# Recognition of a bacterial DUF86 protein by a nanobody

The target was a bacterial DUF86 domain-containing protein. Its site was a largely helical surface, with hydrophobic side chains set among acidic and basic ones.

Target sequence: MVDENIILRKLSELEAYTSQIQDFRSISVDDYKNDWKSQRIIERTLQMMVESCVDIAGHIISDKKYRIPESYADAFIVLRENGIVDNKICRTMEQIAKFRNVIVHHYDRVDAEIVVGILRNRLKDFDKYKNAIVNWLKNNSHRHTQTTTDRSK

Starting nanobody (VHH): EVQLVESGGGLVQPGGSLRLSCAASGFTFSIKVMGWFRQAPGQEREFVALITSSGSFIDYSDSAKGRFTISRDNAKNTVYLQMNSLKPEDTGVYFCAARKEAYIYSDEDEFDYWGQGTQVTVSS

Computed backbone of the complex, before any changes:
Amino acid sequence: MVDENIILRKLSELEAYTSQIQDFRSISVDDYKNDWKSQRIIERTLQMMVESCVDIAGHIISDKKYRIPESYADAFIVLRENGIVDNKICRTMEQIAKFRNVIVHHYDRVDAEIVVGILRNRLKDFDKYKNAIVNWLKNNSHRHTQTTTDRSK
Amino acid sequence: EVQLVESGGGLVQPGGSLRLSCAASGFTFSIKVMGWFRQAPGQEREFVALITSSGSFIDYSDSAKGRFTISRDNAKNTVYLQMNSLKPEDTGVYFCAARKEAYIYSDEDEFDYWGQGTQVTVSS
């Protein structure tokens, strides 16, 4: 049985991070390069957003006893295998996991244009993932409720 | 608008090497990412490699890592794919692709411009 309260709390955290990072959506490449405080806030907040998405997947995978993922990206593949997210959302989240690895591991310096490009164009990807999880939770709960209702009819 | 023309394909024996080129023309100043995709007969087109216009970020598919090298010559508006240790599985049509935005997503529907493709055949 999936603990919906843990997942709902993680979704709320993701929503808060997404709201906070909106303050930086209009930052220019030059401003990003020249303001170390903005760089650290943006990079850390993006990292926390990705990690929240992975944590949600991990809770579902663990509670459902699905196959154990080999990486952050593979966690999203497990969700797709089990019908929780569609192919497009899965591919998007795999790319986001790849981006997070670049930020955290520092084995390639993060290009300011890449970060600004994500802020301008790709923040909606986190909303799409959140919505897919919310819809899955509703359908999972609706299936239990619908089974009970059908017998009551 | 932007045009992409690939060259350098051909027939090569397993273990051999090829260097593909993709020349960009038109409004090339707007391009932030260029990359290579390939399509084997009967398969979906798949990501091979990408490079940002600055060269600061490079990514490879799992099958390309360690064997292929992407590079860029901005003075010529050209990207290259050096393919070493070629295998029969590398056979297919190789496409150059480009995007105006700098984000590093590698799905084919994230790219705005496409070349006509160049054939690479690896056979004994």
């Amino acid at each position: 049985m999936v603990d919906e309260n843990i997942i709902l709390r993680k979704l709320s955290e993701l929503e808060a991070y997404t709201s906070q990072i909106q303050d930086f959506r209009s930052i220019s490449v030059d401003d990003y390069k020249n303001d170390w405080k903005s760089q650290r806030i943006i990079e850390r907040t993006l990292q926390m957003m990705v990690e929240s998405c992975v944590d949600i997947a991990g809770h579902i995978i663990s509670d459902k006893k699905y196959r154990i993922p080999e990486s952050y990206a593979d966690a999203f593949i497990v969700l797709r295998e089990n019908g929780i997210v569609d192919n497009k959302i899965c591919r998007t989240m795999e790319q986001i996991a790849k981006f997070r690895n670049v930020i955290v591991h520092h084995y390639d310096r993060v290009d300011a244009e890449i970060v600004v490009g994500i802020l301008r164009n790709r923040l909606k990807d986190f909303d799409k993932y959140k919505n897919a999880i919310v819809n899955w939770l509703k359908n999972n709960s609706h299936r239990h409720t619908q089974t009970t209702t059908d017998r009551s009819k | 608008e932007v045009q992409l023309v690939e060259s350098g394909g051909g027939l090569v024996q397993p273990g051999g090497s090829l260097r593909l080129s993709c020349a960009a023309s038109g409004f090339t100043f707007s391009i932030k990412v260029m990359g290579w995709f390939r399509q084997a007969p009967g398969q979906e087109r798949e990501f091979v490699a990408l490079i940002t216009s600055s060269g600061s970020f490079i990514d490879y598919s799992d099958s390309a890592k360690g064997r292929f090298t992407i590079s860029r010559d901005n003075a010529k508006n050209t990207v290259y794919l050096q393919m070493n240790s070629l295998k029969p599985e590398d056979t297919g049509v190789y496409f150059c692709a480009a995007r105006k935005e700098a984000y590093i997503y590698s799905d084919e529907d994230e790219f705005d411009y496409w070349g006509q493709g160049t054939q690479v055949t690896v056979s004994s």

All structures and binding changes described here were predicted by computation, and none was measured. Residues are numbered sequentially along each chain, without an antibody numbering scheme. Each candidate was made by mutating the best nanobody so far, called the parent, and was compared with it.

## 1. Tyr103Asn and Ile104Pro

In CDR3, Tyr103 lay against target Gly117, Ile118, Asn121 and Arg122, and Ile104 against target Phe99 and Ile114. The calculation strongly favored the double mutation, which became the parent.

Pro104 kept both hydrophobic partners and added target Ile118, while Asn103 only grazed the surface. Elsewhere in the binder, Thr52 gained a hydrogen bond to target Asp111, and Phe57 exchanged target Val102 for Phe99. A stiffer, less bulky loop may have seated better, although neither mutation was tested alone.

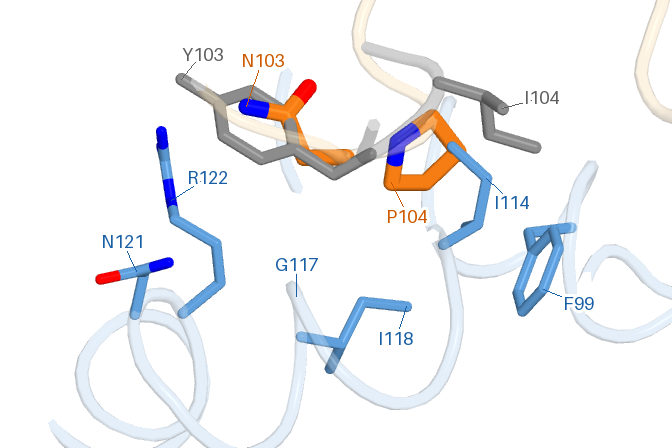
Ile104Pro and Tyr103Asn, with old side chains in gray, new ones in orange, and target residues including Phe99, Ile114, Ile118 and Arg122 in blue. Each close-up shows one of several predicted models, with close polar atoms joined by dashes; a bond that most other predictions lack is treated as absent in the text.

## 2. Ser54Arg and Asp59Tyr

In the parent's CDR2, Ser54 hydrogen-bonded to target Asp111, and Asp59 had no consistent partner. The modelled interface deteriorated sharply.

Tyr59 met target Gln95 and hydrogen-bonded to Lys98, but Arg54 gave up the serine's bond and approached target Lys33. That loss and the repulsion between positive charges probably outweighed any gain.

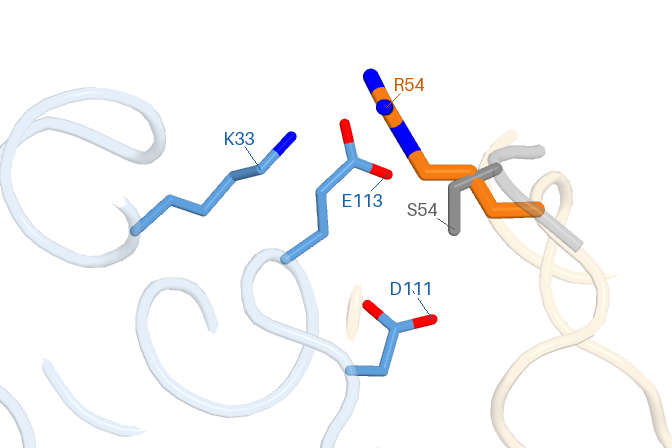
Ser54Arg with target Lys33, Asp111 and Glu113.

## 3. Ser54Asn and Ala102Gln

Ser54, bonded to target Asp111, was replaced together with CDR3 Ala102, which rested on target Glu113 and Ile114. This candidate was strongly disfavored.

Gln102 added a hydrogen bond to Glu113, but binder Lys32 lost its salt bridge to that residue, and Asn54 made only glancing contact. The larger amides may have disturbed the polar network around the target's two carboxylates.

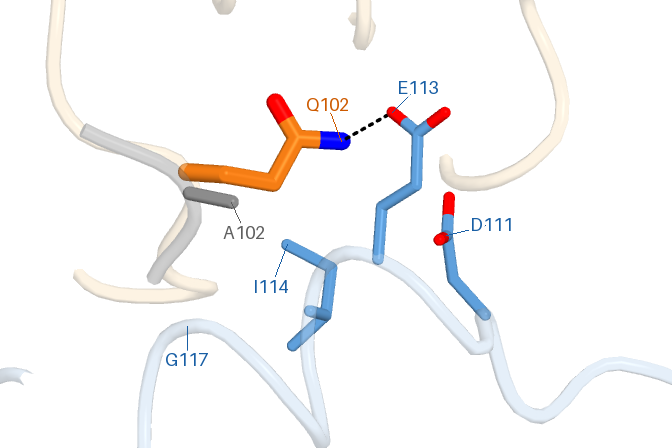
Ala102Gln with target Asp111, Glu113, Ile114 and Gly117.

## 4. Ser54Asp and Asp107Ile

Ser54 supplied its bond to target Asp111, while CDR3 Asp107 formed salt bridges with target Lys88 and Arg91 and a hydrogen bond with Gln95. The calculation disfavored the pair by a wide margin.

Asp54 put a negative charge near target Asp111 and Glu113. Ile107 touched Arg91 and Gln95 but could not replace the polar bonds. Charge complementarity probably suffered at both positions.

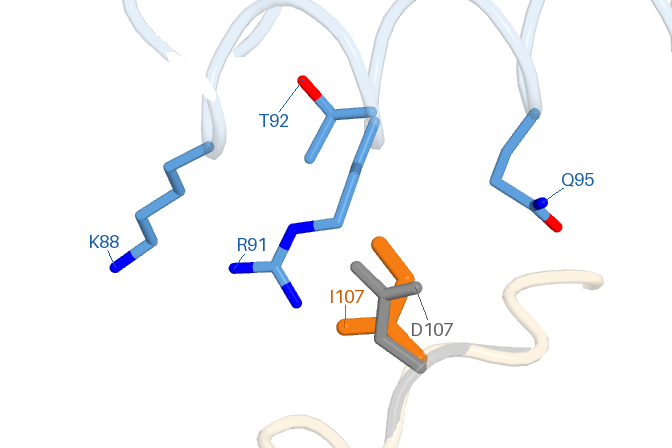
Asp107Ile with target Lys88, Arg91, Thr92 and Gln95.

## 5. Glu101Asp

Glu101 of CDR3 lay along target Asn121 and paired with Arg122. When it was shortened by one methylene, the modelled interface deteriorated markedly.

Asp101 retained the salt bridge but lost the contact with Asn121. Reach therefore seemed to matter as well as charge, though so small a change in contacts did not fully explain the penalty.

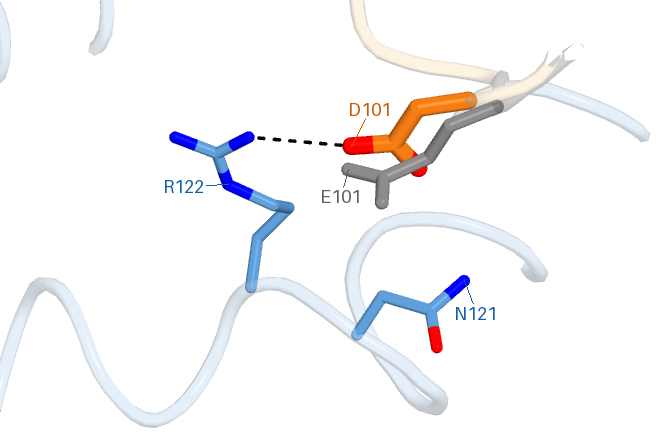
Glu101Asp with target Asn121 and Arg122.

## 6. Tyr105Phe and Asp107Gly

Tyr105 of CDR3 nestled among target Thr92, Gln95, Ile96 and Arg122 and hydrogen-bonded to Asp125. Asp107 paired with target Lys88 and Arg91. The candidate was disfavored.

Phe105 lost Thr92 and Asp125, and Gly107 made only a backbone hydrogen bond to Gln95. Binder Glu110 also parted from Lys88. The missing hydroxyl and carboxylate could both have contributed.

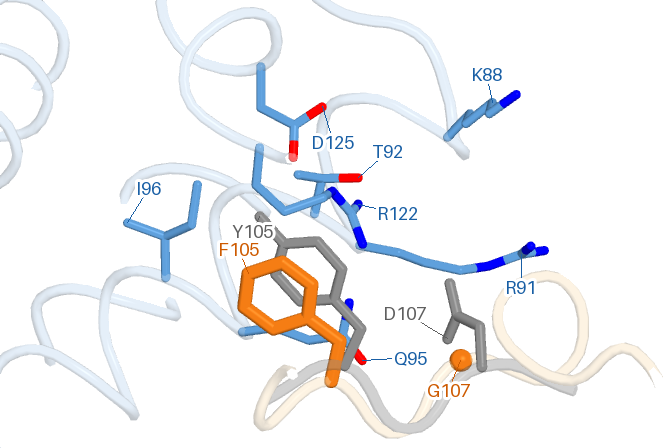
Tyr105Phe and Asp107Gly with target Lys88, Arg91, Gln95, Arg122 and Asp125.

## 7. Glu101Leu and Pro104Met

Glu101 engaged target Asn121 and Arg122, and Pro104 covered target Phe99, Ile114 and Ile118. A large deterioration of the modelled interface followed.

Leu101 scarcely reached the target and could form no salt bridge. Met104 exchanged Ile118 for target Gln95, while binder Phe57 and Ala102 lost hydrophobic contacts. Loss of the charge, a looser loop, or both may have been responsible.

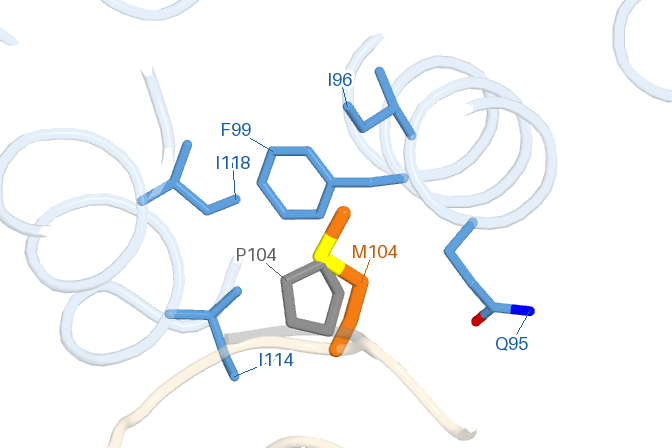
Pro104Met with target Gln95, Phe99, Ile114 and Ile118.

## 8. Tyr105Leu

Tyr105, which spanned the target from Thr92 to Asp125, was mutated alone. The calculation disfavored the change.

Leu105 still touched target Thr92, Gln95 and Arg122, but no longer Ile96 or Asp125. Like phenylalanine, it lacked a hydroxyl, suggesting that hydrophobic bulk alone did not satisfy this position.

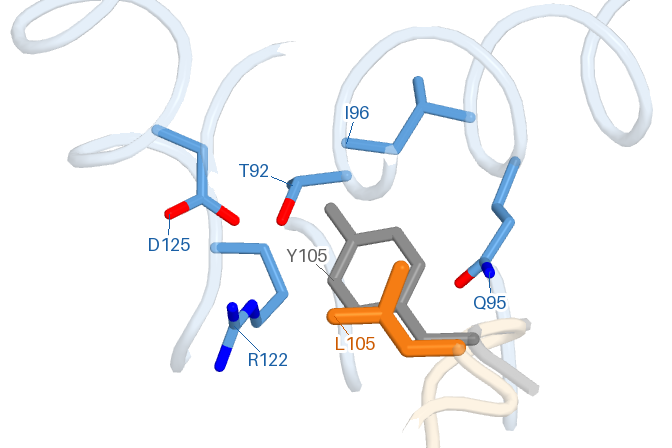
Tyr105Leu with target Thr92, Gln95, Ile96, Arg122 and Asp125.

## 9. Pro104Tyr and Glu110Gln

Pro104 sat on target Phe99, Ile114 and Ile118, and CDR3 Glu110 formed salt bridges with target Lys88 and Arg122. Their replacement was heavily disfavored.

The binder could not be placed reliably, so no contacts were available to explain the result. Crowding by the tyrosine and loss of the negative charge were both plausible causes.

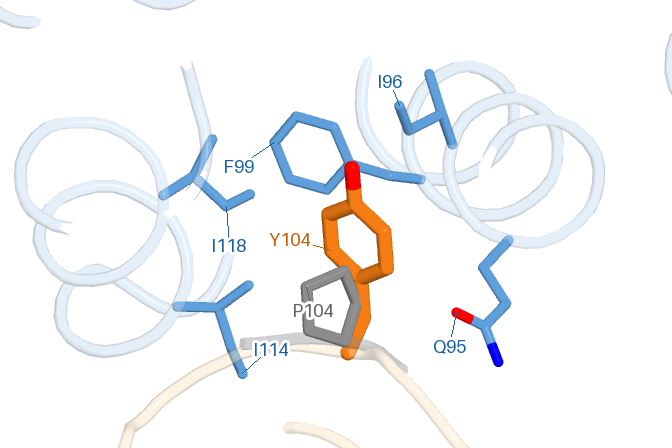
Pro104Tyr with target Gln95, Phe99, Ile114 and Ile118.

## 10. Asp107Thr

This single mutation replaced the aspartate that engaged target Lys88, Arg91 and Gln95. The modelled interface deteriorated.

Thr107 leaned on Arg91 without the salt bridges or hydrogen bond, and some packing elsewhere lapsed. Together with the isoleucine and glycine candidates, this pointed to a preference for a carboxylate beside the basic patch.

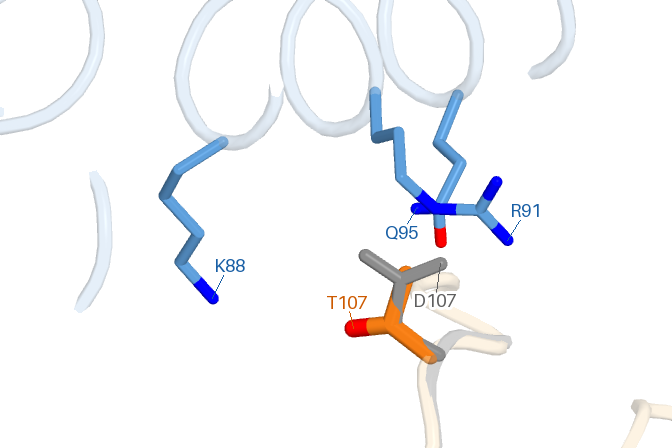
Asp107Thr with target Lys88, Arg91 and Gln95.

## 11. Ser56Gln

Ser56 of CDR2 hydrogen-bonded to target Asp111. The calculation was essentially indifferent to its mutation, and the parent was retained.

Gln56 rested against Asp111 without that bond. Either the packing compensated, or the bond mattered little while binder Thr52 and Ser54 served the same carboxylate.

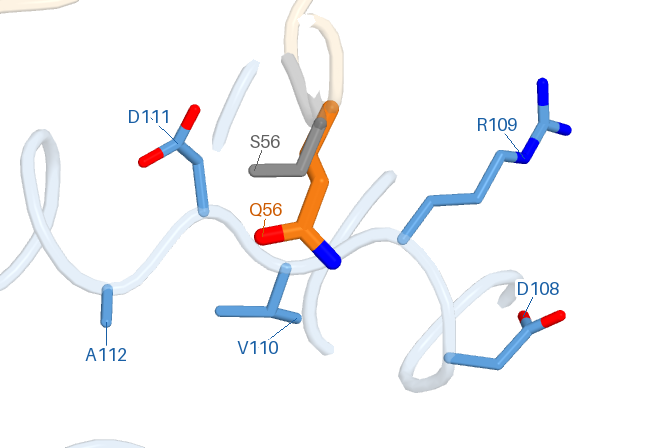
Ser56Gln with target Asp108, Arg109 and Asp111.

## 12. Asn103Tyr and Tyr105Leu

Asn103, which only brushed target Ile114 and Arg122, reverted to tyrosine, while leucine replaced Tyr105, the partner of target Asp125. The combination was strongly disfavored.

No dependable binding geometry emerged. Because Tyr105Leu alone had cost less, the restored tyrosine probably added to the penalty, perhaps by fitting poorly beside binder Pro104.

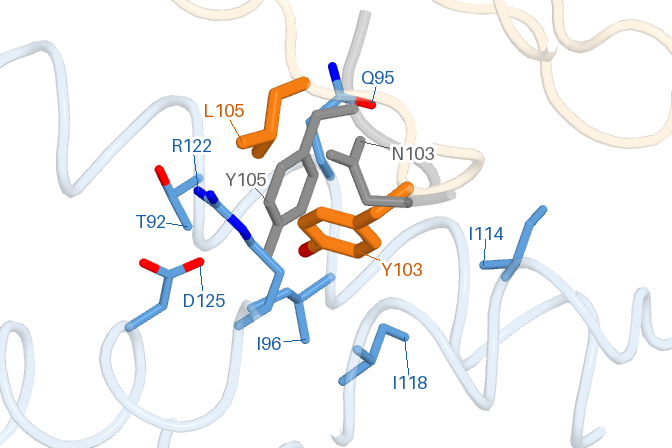
Asn103Tyr and Tyr105Leu with target Gln95, Ile114, Ile118, Arg122 and Asp125.

## 13. Ser106Tyr

Ser106 of CDR3 contacted target Gln95 through a backbone hydrogen bond. With tyrosine there, the modelled interface improved, and the candidate became the parent.

Tyr106 preserved the bond and packed against target Gln95 and Lys98. Binder Asp107 also engaged Gln95 more fully, although Ala102 lost touch with target Ile114. The ring probably helped by covering the aliphatic portions of two long polar side chains.

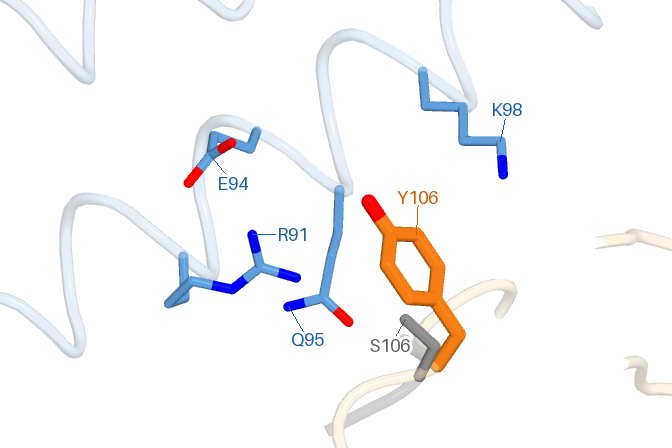
Ser106Tyr with target Arg91, Glu94, Gln95 and Lys98.

## 14. Phe57Tyr

Phe57 of CDR2 lay against target Phe99, Val102, Asp111 and Ile114. The mutation was neither clearly favored nor disfavored, so phenylalanine stayed.

Tyr57 kept these partners except Val102. Its hydroxyl found no hydrogen bond on the target and apparently offered no advantage.

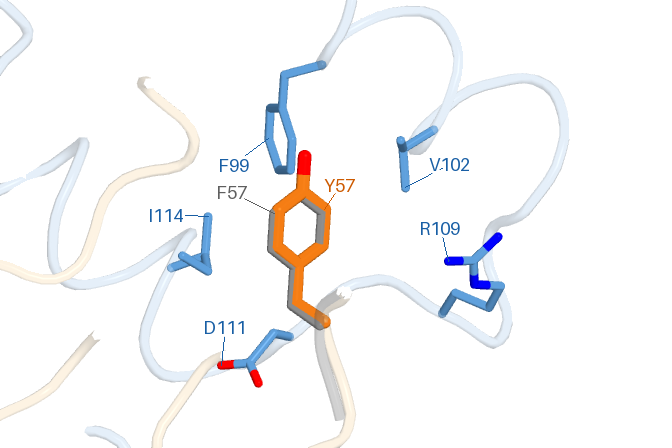
Phe57Tyr with target Phe99, Val102, Asp111 and Ile114.

## 15. Thr52Ser and Ser53Arg

In CDR2, Thr52 hydrogen-bonded to target Asp111 and touched Ile114, while Ser53 hydrogen-bonded to target Glu113. The calculation favored the pair, and both mutations were kept.

Ser52 preserved the threonine's contacts, and Arg53 formed a salt bridge with Glu113 as binder Lys32 lost its own. Binder Ala102 regained Ile114. Arginine may have been the better-placed partner for Glu113, but its effect was not separated from that of Ser52.

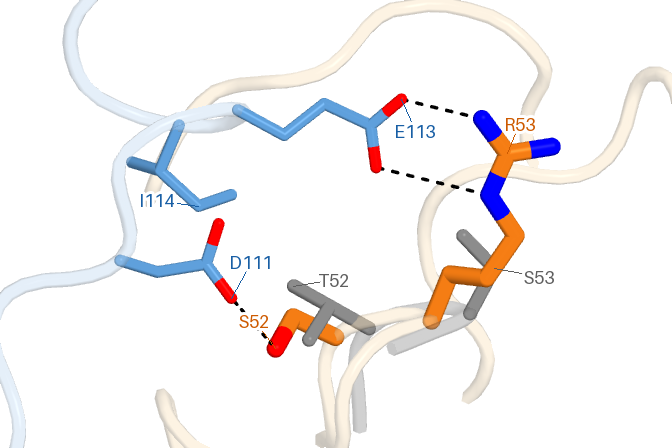
Thr52Ser and Ser53Arg with target Asp111, Glu113 and Ile114.

## What the target asked of a binder

Candidate 15 was the best design, carrying Thr52Ser, Ser53Arg, Tyr103Asn, Ile104Pro and Ser106Tyr. The calculation strongly favored it over the starting nanobody and predicted its interface with confidence.

Final sequence: EVQLVESGGGLVQPGGSLRLSCAASGFTFSIKVMGWFRQAPGQEREFVALISRSGSFIDYSDSAKGRFTISRDNAKNTVYLQMNSLKPEDTGVYFCAARKEANPYYDEDEFDYWGQGTQVTVSS

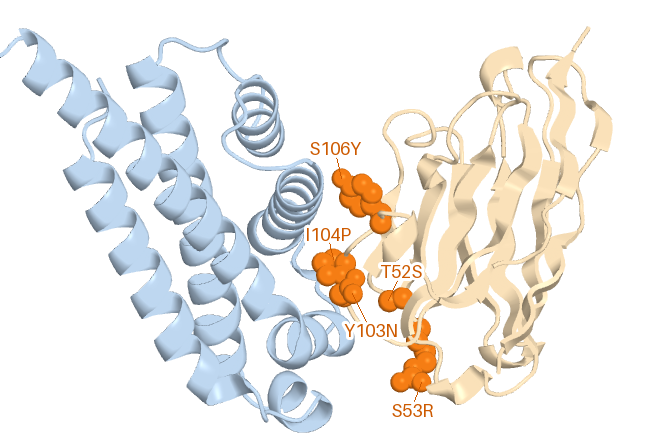
The final complex, with the target in pale blue, the binder in pale orange, and side chains that differ from the start as orange spheres.

The predictions favored a compact hydrophobic center, with binder Pro104 and an aromatic residue at 57 covering target Phe99 and Ile114, and a modest side chain at 103. Beside it they preferred tyrosines at 105, to reach target Asp125, and at 106, to cover target Gln95 and Lys98.

Around this center they favored complementary charge. Binder Glu101, Asp107 and Glu110 faced the target's basic Lys88, Arg91 and Arg122, with the full length of glutamate preferred at 101. The target's acidic Asp111 and Glu113 were best met by small hydroxyl residues at binder positions 52 and 54, together with arginine at 53. Position 56 tolerated glutamine.

Single mutations argued against shortening Glu101, making position 105 aliphatic or neutralizing Asp107. Replacing Ser54, enlarging positions 103 or 104 and neutralizing Glu110 also appeared best avoided, although those predictions came only from paired mutations.